Target, Dscam2 (Down syndrome cell adhesion molecule-like protein) from Araneoidea spiders, possibly a single domain: MSSIGITLFNFILTFYLTGTCDINRKDARGPVFRMEPPSRVEFSNNSGSELRCSADGYPQPRLTWLTREGTPARDVPGLRYTRSDGTLVFSPFPRSEYRQDIHDAVYQCSASNPAGTILSREVHVRGGMDFIC

Starting binder, a nanobody: QVQLVESGGGLVQAGGSLRLSCAASGSTLSKYKMGWYRQAPGKQREVVATSNPRGNTFYADSVKGRFTISRDNDKNTVDLQMNNLKPEDTADYYCRAKLVTWDSPSEEYWGQGTQVTVSS

A model of the two together, with the target as the first chain:
């Protein structure tokens, strides 16, 4: 309880309800993160890992994981994919499949609806570092 | 120790243009992820655009095609060119610098903001 976004959300809702019942885009509530991963995530190539991201808002915000390049993190078979719930998944992988641009990289979750767009904390991921000396 | 100062805000008619500038002192911006954020009265702060140290950019959907973020490492500035402005772009605009490293605490700095008002 206590982000600036949560406080402003209540203020905006109060504004829209005091005069009329208006169900168009003026009733939209901007995204607020419910869950963000920590700023550093390390995992073994044997186990993989997940970055969870969730947000509340109306309409329900669309979640997109962004790479360092600011573009959506596309699925890479056997290495990285996004679940429908907004989780970015790193699959277990053999040492020969290590890729620095996937497994030693910064990611960020974007949550967007018509009322606004917010970005999660930056998350530096290091996977499979135990076989790099 | 990075200090950020925004400038270029003001009053503009809908359809007009403004260029915001964020000047940094205390360190070079070349290693920082830079961003412009905005907050309208009664709304939460939202991202407008970001620029990574390698120059890659991200734009919120509401500003894509109208706004352009750019860096000038020689002048140690990050600018936001805002075209085809709309009343809903009215907000306080803030510059952010973020450095994320594996081995040390992250650094995050914000400017004090510059006001943009777009009249219809």
């Amino acid at each position: 309880m206590s982000s600036i976004g949560i406080t402003l959300f209540n203020f905006i809702l109060t504004f829209y309800l005091t005069g009329t019942c208006d169900i168009n885009r003026k009733d939209a509530r901007g995204p607020v993160f419910r869950m963000e991963p920590p700023s550093r995530v390390e995992f073994s190539n044997n186990s993989g890992s997940e970055l969870r991201c969730s947000a509340d808002g109306y309409p329900q915000p669309r979640l997109t994981w962004l790479t360092r390049e600011g573009t959506p993190a596309r699925d890479v078979p056997g290495l990285r994919y996004t679940r429908s719930d907004g989780t970015l998944v790193f699959s277990p992988f053999p040492r020969s499949e290590y890729r620095q641009d996937i497994h030693d990289a910064v990611y960020q979750c974007s949550a967007s609806n018509p009322a606004g767009t917010i970005l999660s904390r930056e998350v530096h991921v290091r996977g499979g570092m135990d076989f790099i000396c | 120790q990075v200090q950020l100062v925004e400038s270029g805000g003001g009053l503009v008619q809908a359809g007009g243009s403004l260029r915001l500038s964020c000047a940094a002192s205390g360190s070079t911006l070349s290693k920082y992820k830079m961003g412009w954020y905005r907050q309208a009265p009664g709304k939460q702060r939202e991202v407008v655009a970001t620029s990574n140290p390698r120059g890659n950019t991200f734009y919120a959907d509401s500003v894509k095609g109208r706004f352009t973020i750019s860096r000038d490492n020689d002048k140690n500035t990050v600018d936001l060119q805002m075209n085809n402005l709309k009343p809903e772009d009215t907000a306080d605009y803030y510059c952010r610098a973020k450095l994320v490293t594996w081995d040390s605490p992250s650094e995050e700095y914000w400017g004090q903001g510059t006001q943009v008002t777009v009249s219809s």

The site was a face of the target's strands and the adjoining loops. Binder V47 paired backbones with target T117, and binder F58 lay against target L66 and L119. CDR2 met the target loop at R68 and E69, while CDR3 reached target R40 and E122. Numbering runs sequentially along each chain rather than by an antibody scheme, and all mutations were in the binder. Every structure and outcome here came from computation, not experiment.

The N56R variant's affinity probably sank far below that of the running best, the starting design. N56, in CDR2, had rested against target E69, and with arginine no reliable complex was predicted. A positive charge might seem suited to glutamate, but the long side chain may not have fitted this loop, which also carries target R68.

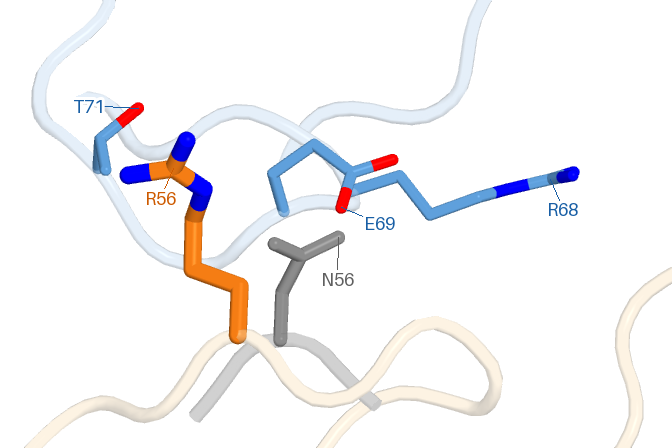
N56R beside target R68, E69 and T71, with the old side chain gray, the new one orange and target residues blue. Throughout, dashed lines are the polar contacts of just the one model drawn; the description keeps to bonds found in a majority of the models.

In simulations, the N56D and W102F variant was predicted to bind far less favorably than the running best. W102, in CDR3, had covered target R40, E42, H124 and R126, with a backbone hydrogen bond to R40. The variant had no dependable placement. Aspartate could have been repelled by target E69, and phenylalanine offers less surface than tryptophan, but the two effects could not be separated.

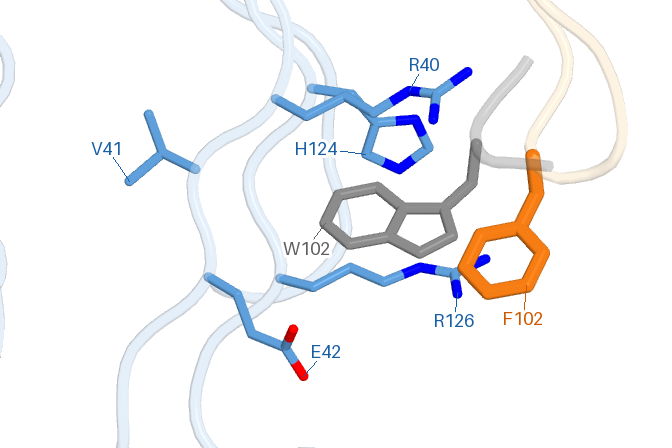
W102F, overlaid on the earlier pose, with target R40, V41, E42, H124 and R126.

T50N with P105D greatly weakened predicted affinity. Binder T50 in CDR2 had only grazed target L119, as P105 in CDR3 had target R40, and the new binding geometry was uncertain. Such light contacts did not explain the loss, though replacing proline may have loosened CDR3.

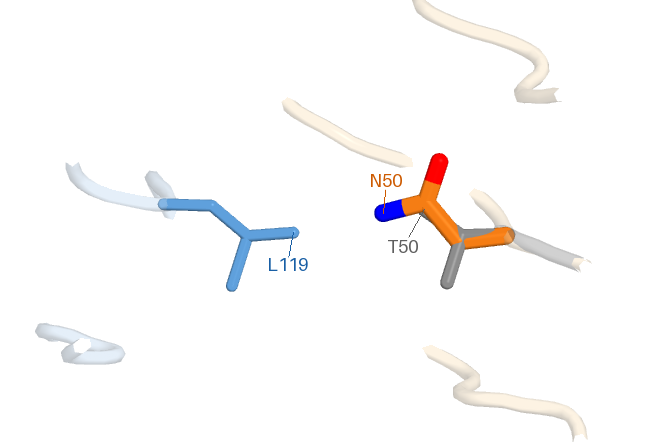
T50N, overlaid on the earlier pose, with target L119.

F58W, compared with the running best, produced much looser modelled binding. The CDR2 phenylalanine had sat on target L66 and L119, whereas tryptophan yielded no trustworthy pose. Both rings are hydrophobic, so the larger one probably fitted this patch poorly.

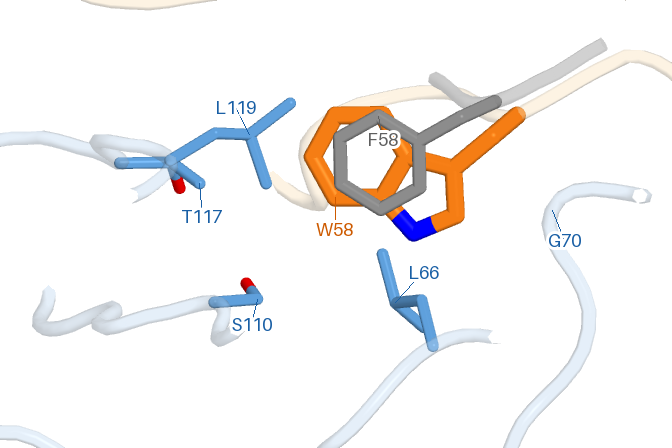
F58W with target L66, G70, S110, T117 and L119.

For N56I, predicted binding was sharply down. The contact with target E69 gave way to an unresolved binding mode. Isoleucine is branched and cannot hydrogen-bond through its side chain, which may suit this polar loop badly.

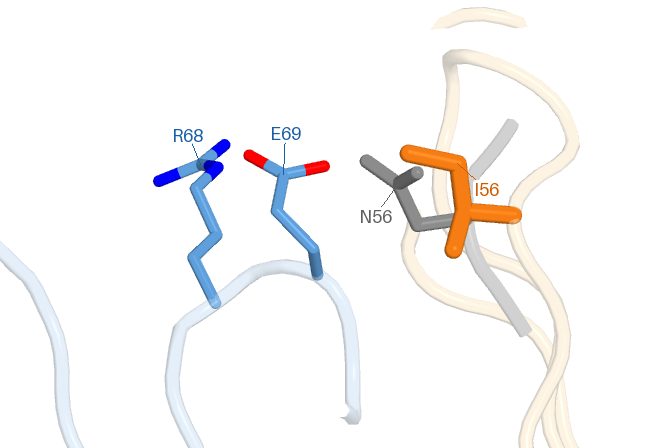
N56I with target R68 and E69.

The T101E variant's affinity probably rose above the running best, and the mutation was carried forward. T101, in CDR3, had made a backbone hydrogen bond to target R40, which E101 only brushed in this model. The contacts therefore did not explain the gain. A negative charge may have suited the region around target R40 and R126, although no salt bridge appeared.

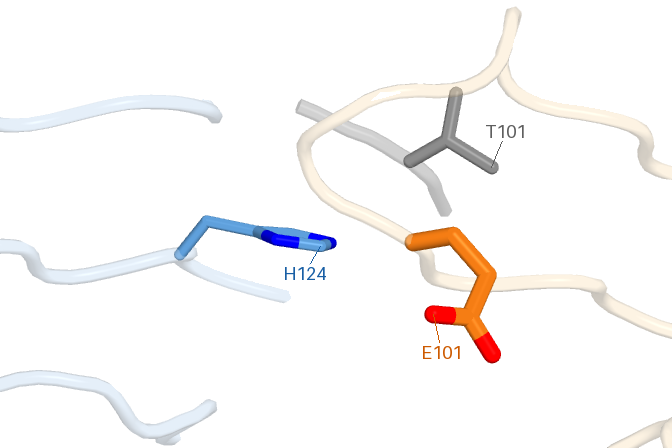
T101E with target H124.

In simulations, the T28S and N56S variant was predicted to bind more favorably than the running best, and both mutations were kept. Binder position 28, in CDR1, had no lasting target contact before or after. S56 still lay against target E69, as asparagine had, and added a hydrogen bond to its backbone. A small hydroxyl side chain plausibly fitted where arginine and isoleucine had not, but neither serine was tested alone.

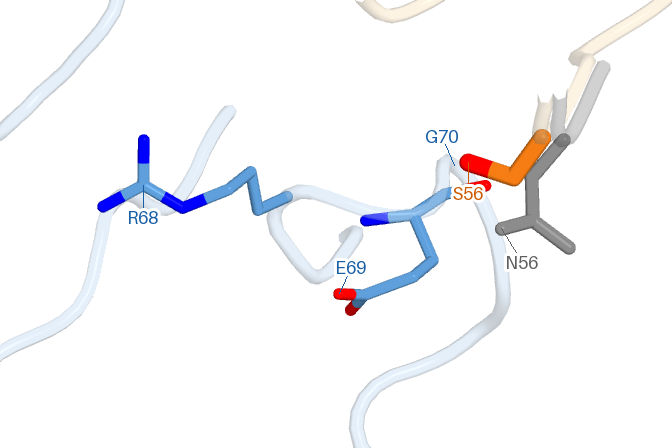
N56S with target R68, E69 and G70.

T57R weakened predicted affinity. The CDR2 threonine had lightly touched target E69 and G70, while arginine only skimmed E69 and formed no salt bridge. This small change in contacts left the loss largely unexplained.

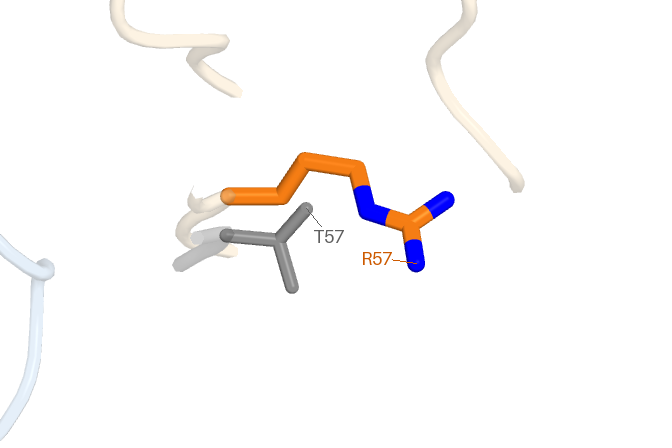
T57R, with no target residue close enough to be drawn.

N52S produced tighter modelled binding and joined the running best. In CDR2, N52 had hydrogen-bonded to the backbone of target R68, whereas S52 bonded to target E69 and lay against it. Binder R54 also settled onto E69, and binder V100 gained contact with target V106 and H124, although binder K33 lost its salt bridge to target E122. The shorter side chain may have let the loops seat more closely.

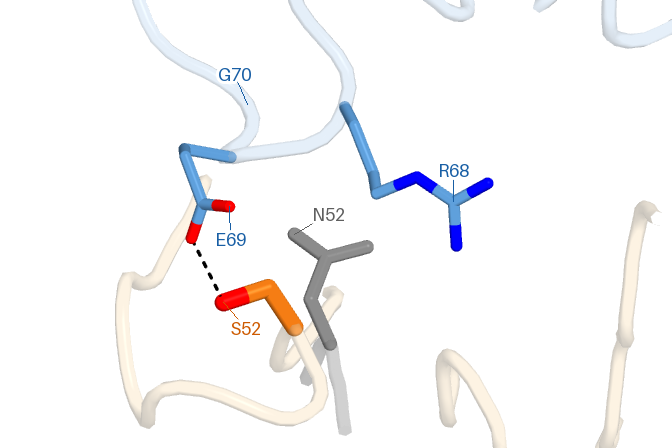
N52S with target R68, E69 and G70.

For F58W with W102N, predicted binding was far down. Binder F58 by now contacted target G70 and T117 as well as L66 and L119, and W102 still spanned target R40, E42, H124 and R126. The variant could not be placed with confidence. F58W had already fared badly alone, so the cost of trading the broad W102 ring for a small amide remained unknown.

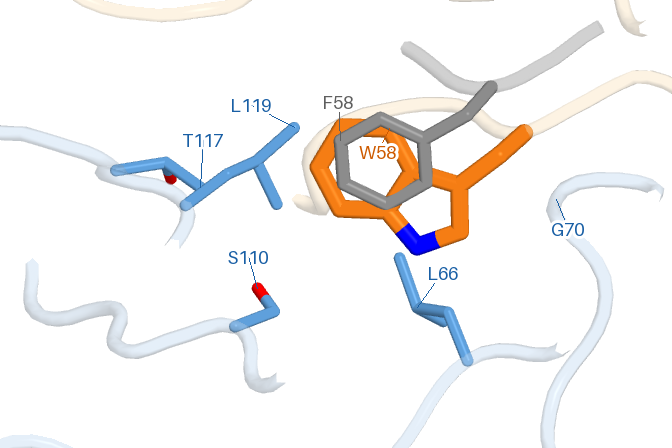
F58W with target L66, G70, S110, T117 and L119.

The R54Y and R96M variant's affinity probably fell far below the running best. R54 in CDR2 had lain against target E69, and R96 in CDR3 had formed a salt bridge with target E122. No convincing complex emerged. Each mutation removed a positive charge beside a target glutamate, and either or both could have been responsible.

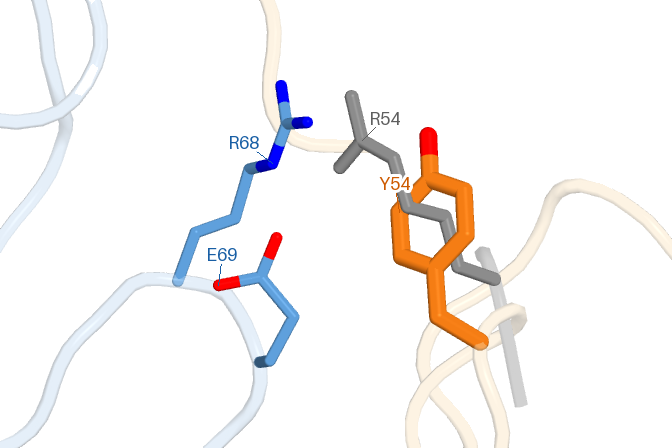
R54Y with target R68 and E69.

In simulations, the K33Q and S56R variant was predicted to bind much less favorably than the running best, and its pose was uncertain. K33 in CDR1 had hydrogen-bonded to target Q108, and binder S56 to the backbone of target E69. Arginine at 56 had been damaging by itself earlier, so this said little about glutamine at 33.

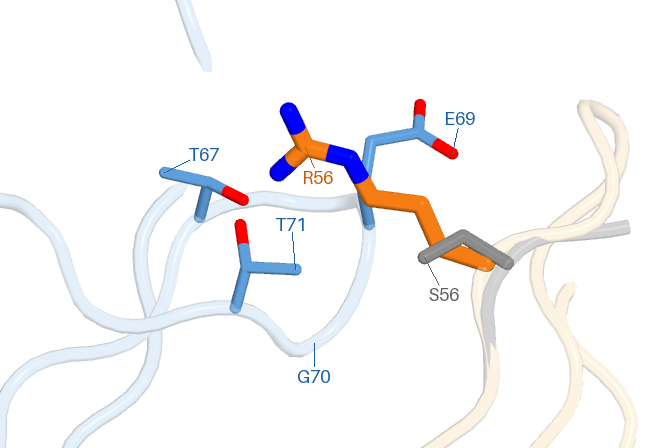
S56R, overlaid on the earlier pose, with target T67, E69, G70 and T71.

F58D severely weakened predicted affinity. The ring had covered target L66, G70, T117 and L119, and aspartate left no credible pose. A short, charged side chain would lose that surface and be costly to bury against leucines.

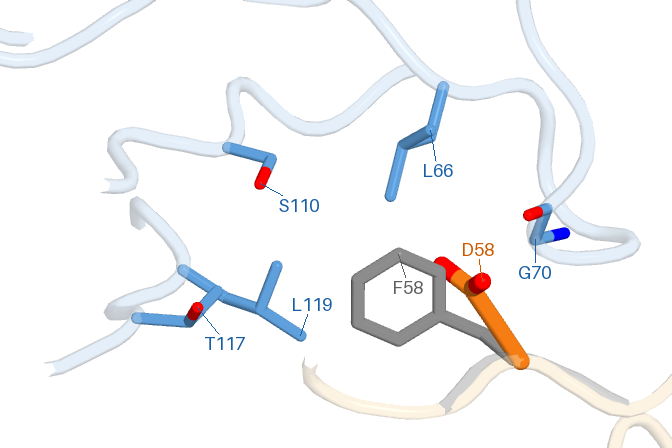
F58D, overlaid on the earlier pose, with target L66, G70, S110, T117 and L119.

S52H with V100H produced far looser modelled binding. Binder H52 pressed on target R68 and E69 but lacked serine's hydrogen bond. In CDR3, V100 had contacted target V106, E122 and H124. H100 kept only H124 of these and reached target S39, bonding to its backbone.

Binder K33 regained its salt bridge to target E122, but binder R96 lost its own. Binder R54 also left target E69, and binder F58 left target G70. The bulkier rings may have shifted the interface, with neither one's share isolated.

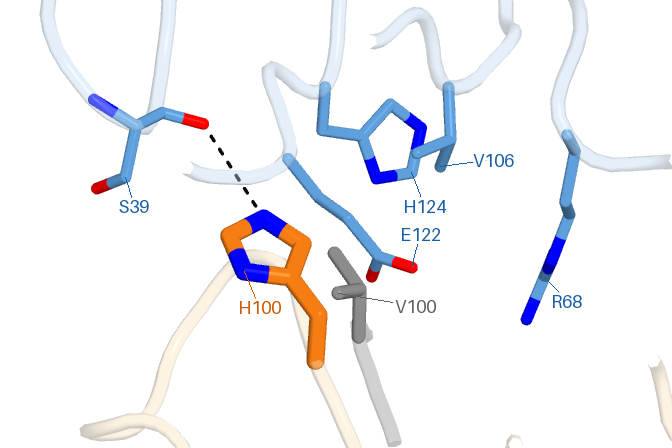
V100H with target S39, R68, V106, E122 and H124.

For T50I with F58Q, predicted binding was steeply down, with no reliable placement. Binder T50 had made only marginal contact with target L119. Glutamine put a polar amide where F58 had covered the leucine patch, a plausible cause given the other results at 58, though T50I may have contributed.

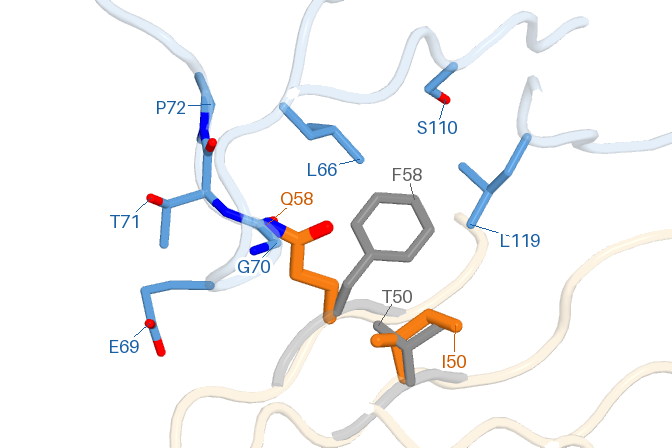
F58Q and T50I, overlaid on the earlier pose, with target L66, E69, G70, T71, P72, S110 and L119.

The F58P variant's affinity probably dropped far below the running best. Its pose was doubtful, where phenylalanine had sat on target L66, G70, T117 and L119. Proline lacks that reach and may also have distorted the binder's strand.

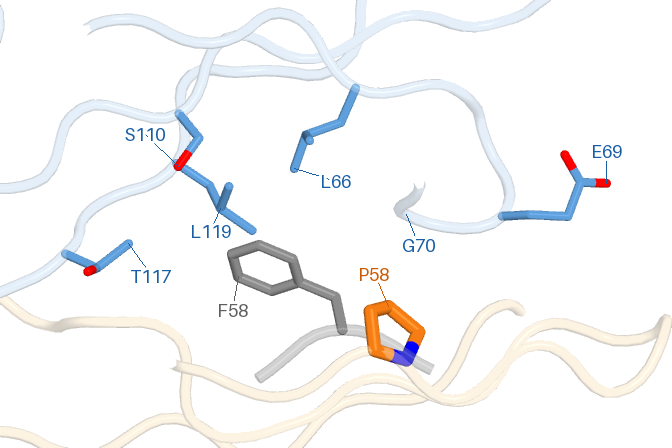
F58P with target L66, E69, G70, S110, T117 and L119.

The overall best design carried T28S, N52S, N56S and T101E, and was predicted to bind far better than the start: QVQLVESGGGLVQAGGSLRLSCAASGSSLSKYKMGWYRQAPGKQREVVATSSPRGSTFYADSVKGRFTISRDNDKNTVDLQMNNLKPEDTADYYCRAKLVEWDSPSEEYWGQGTQVTVSS

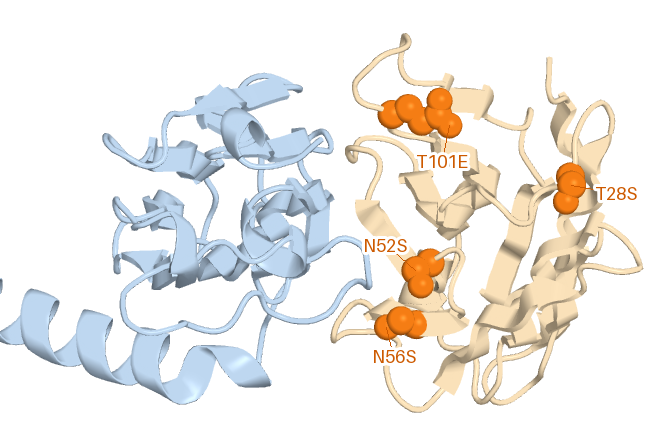
The whole final complex, with the target pale blue, the binder pale orange and side chains that differ from the start as orange spheres.

The predictions favored phenylalanine at binder 58 over target L66 and L119, since every larger, polar, charged or proline replacement tried fared much worse. Beside target E69 they favored small hydrogen-bonding side chains, serine at binder 52 and 56. Glutamate was preferred to threonine at binder 101, whose backbone bonded to target R40 again in the final model.

The favored design also kept binder W102 across target R40, E42, H124 and R126, with binder R96, K98 and V100 at target E122, R54 at target E69 and K33 at target Q108. Evidence for these was weaker, as they were changed only in pairs or not at all. Untested framework contacts completed the interface, including binder E46 and V47 along target T117 and binder D61 salt-bridged to target R62. The predictions argued against bulky side chains at binder 56, arginine at 57 and any of the tested replacements for F58.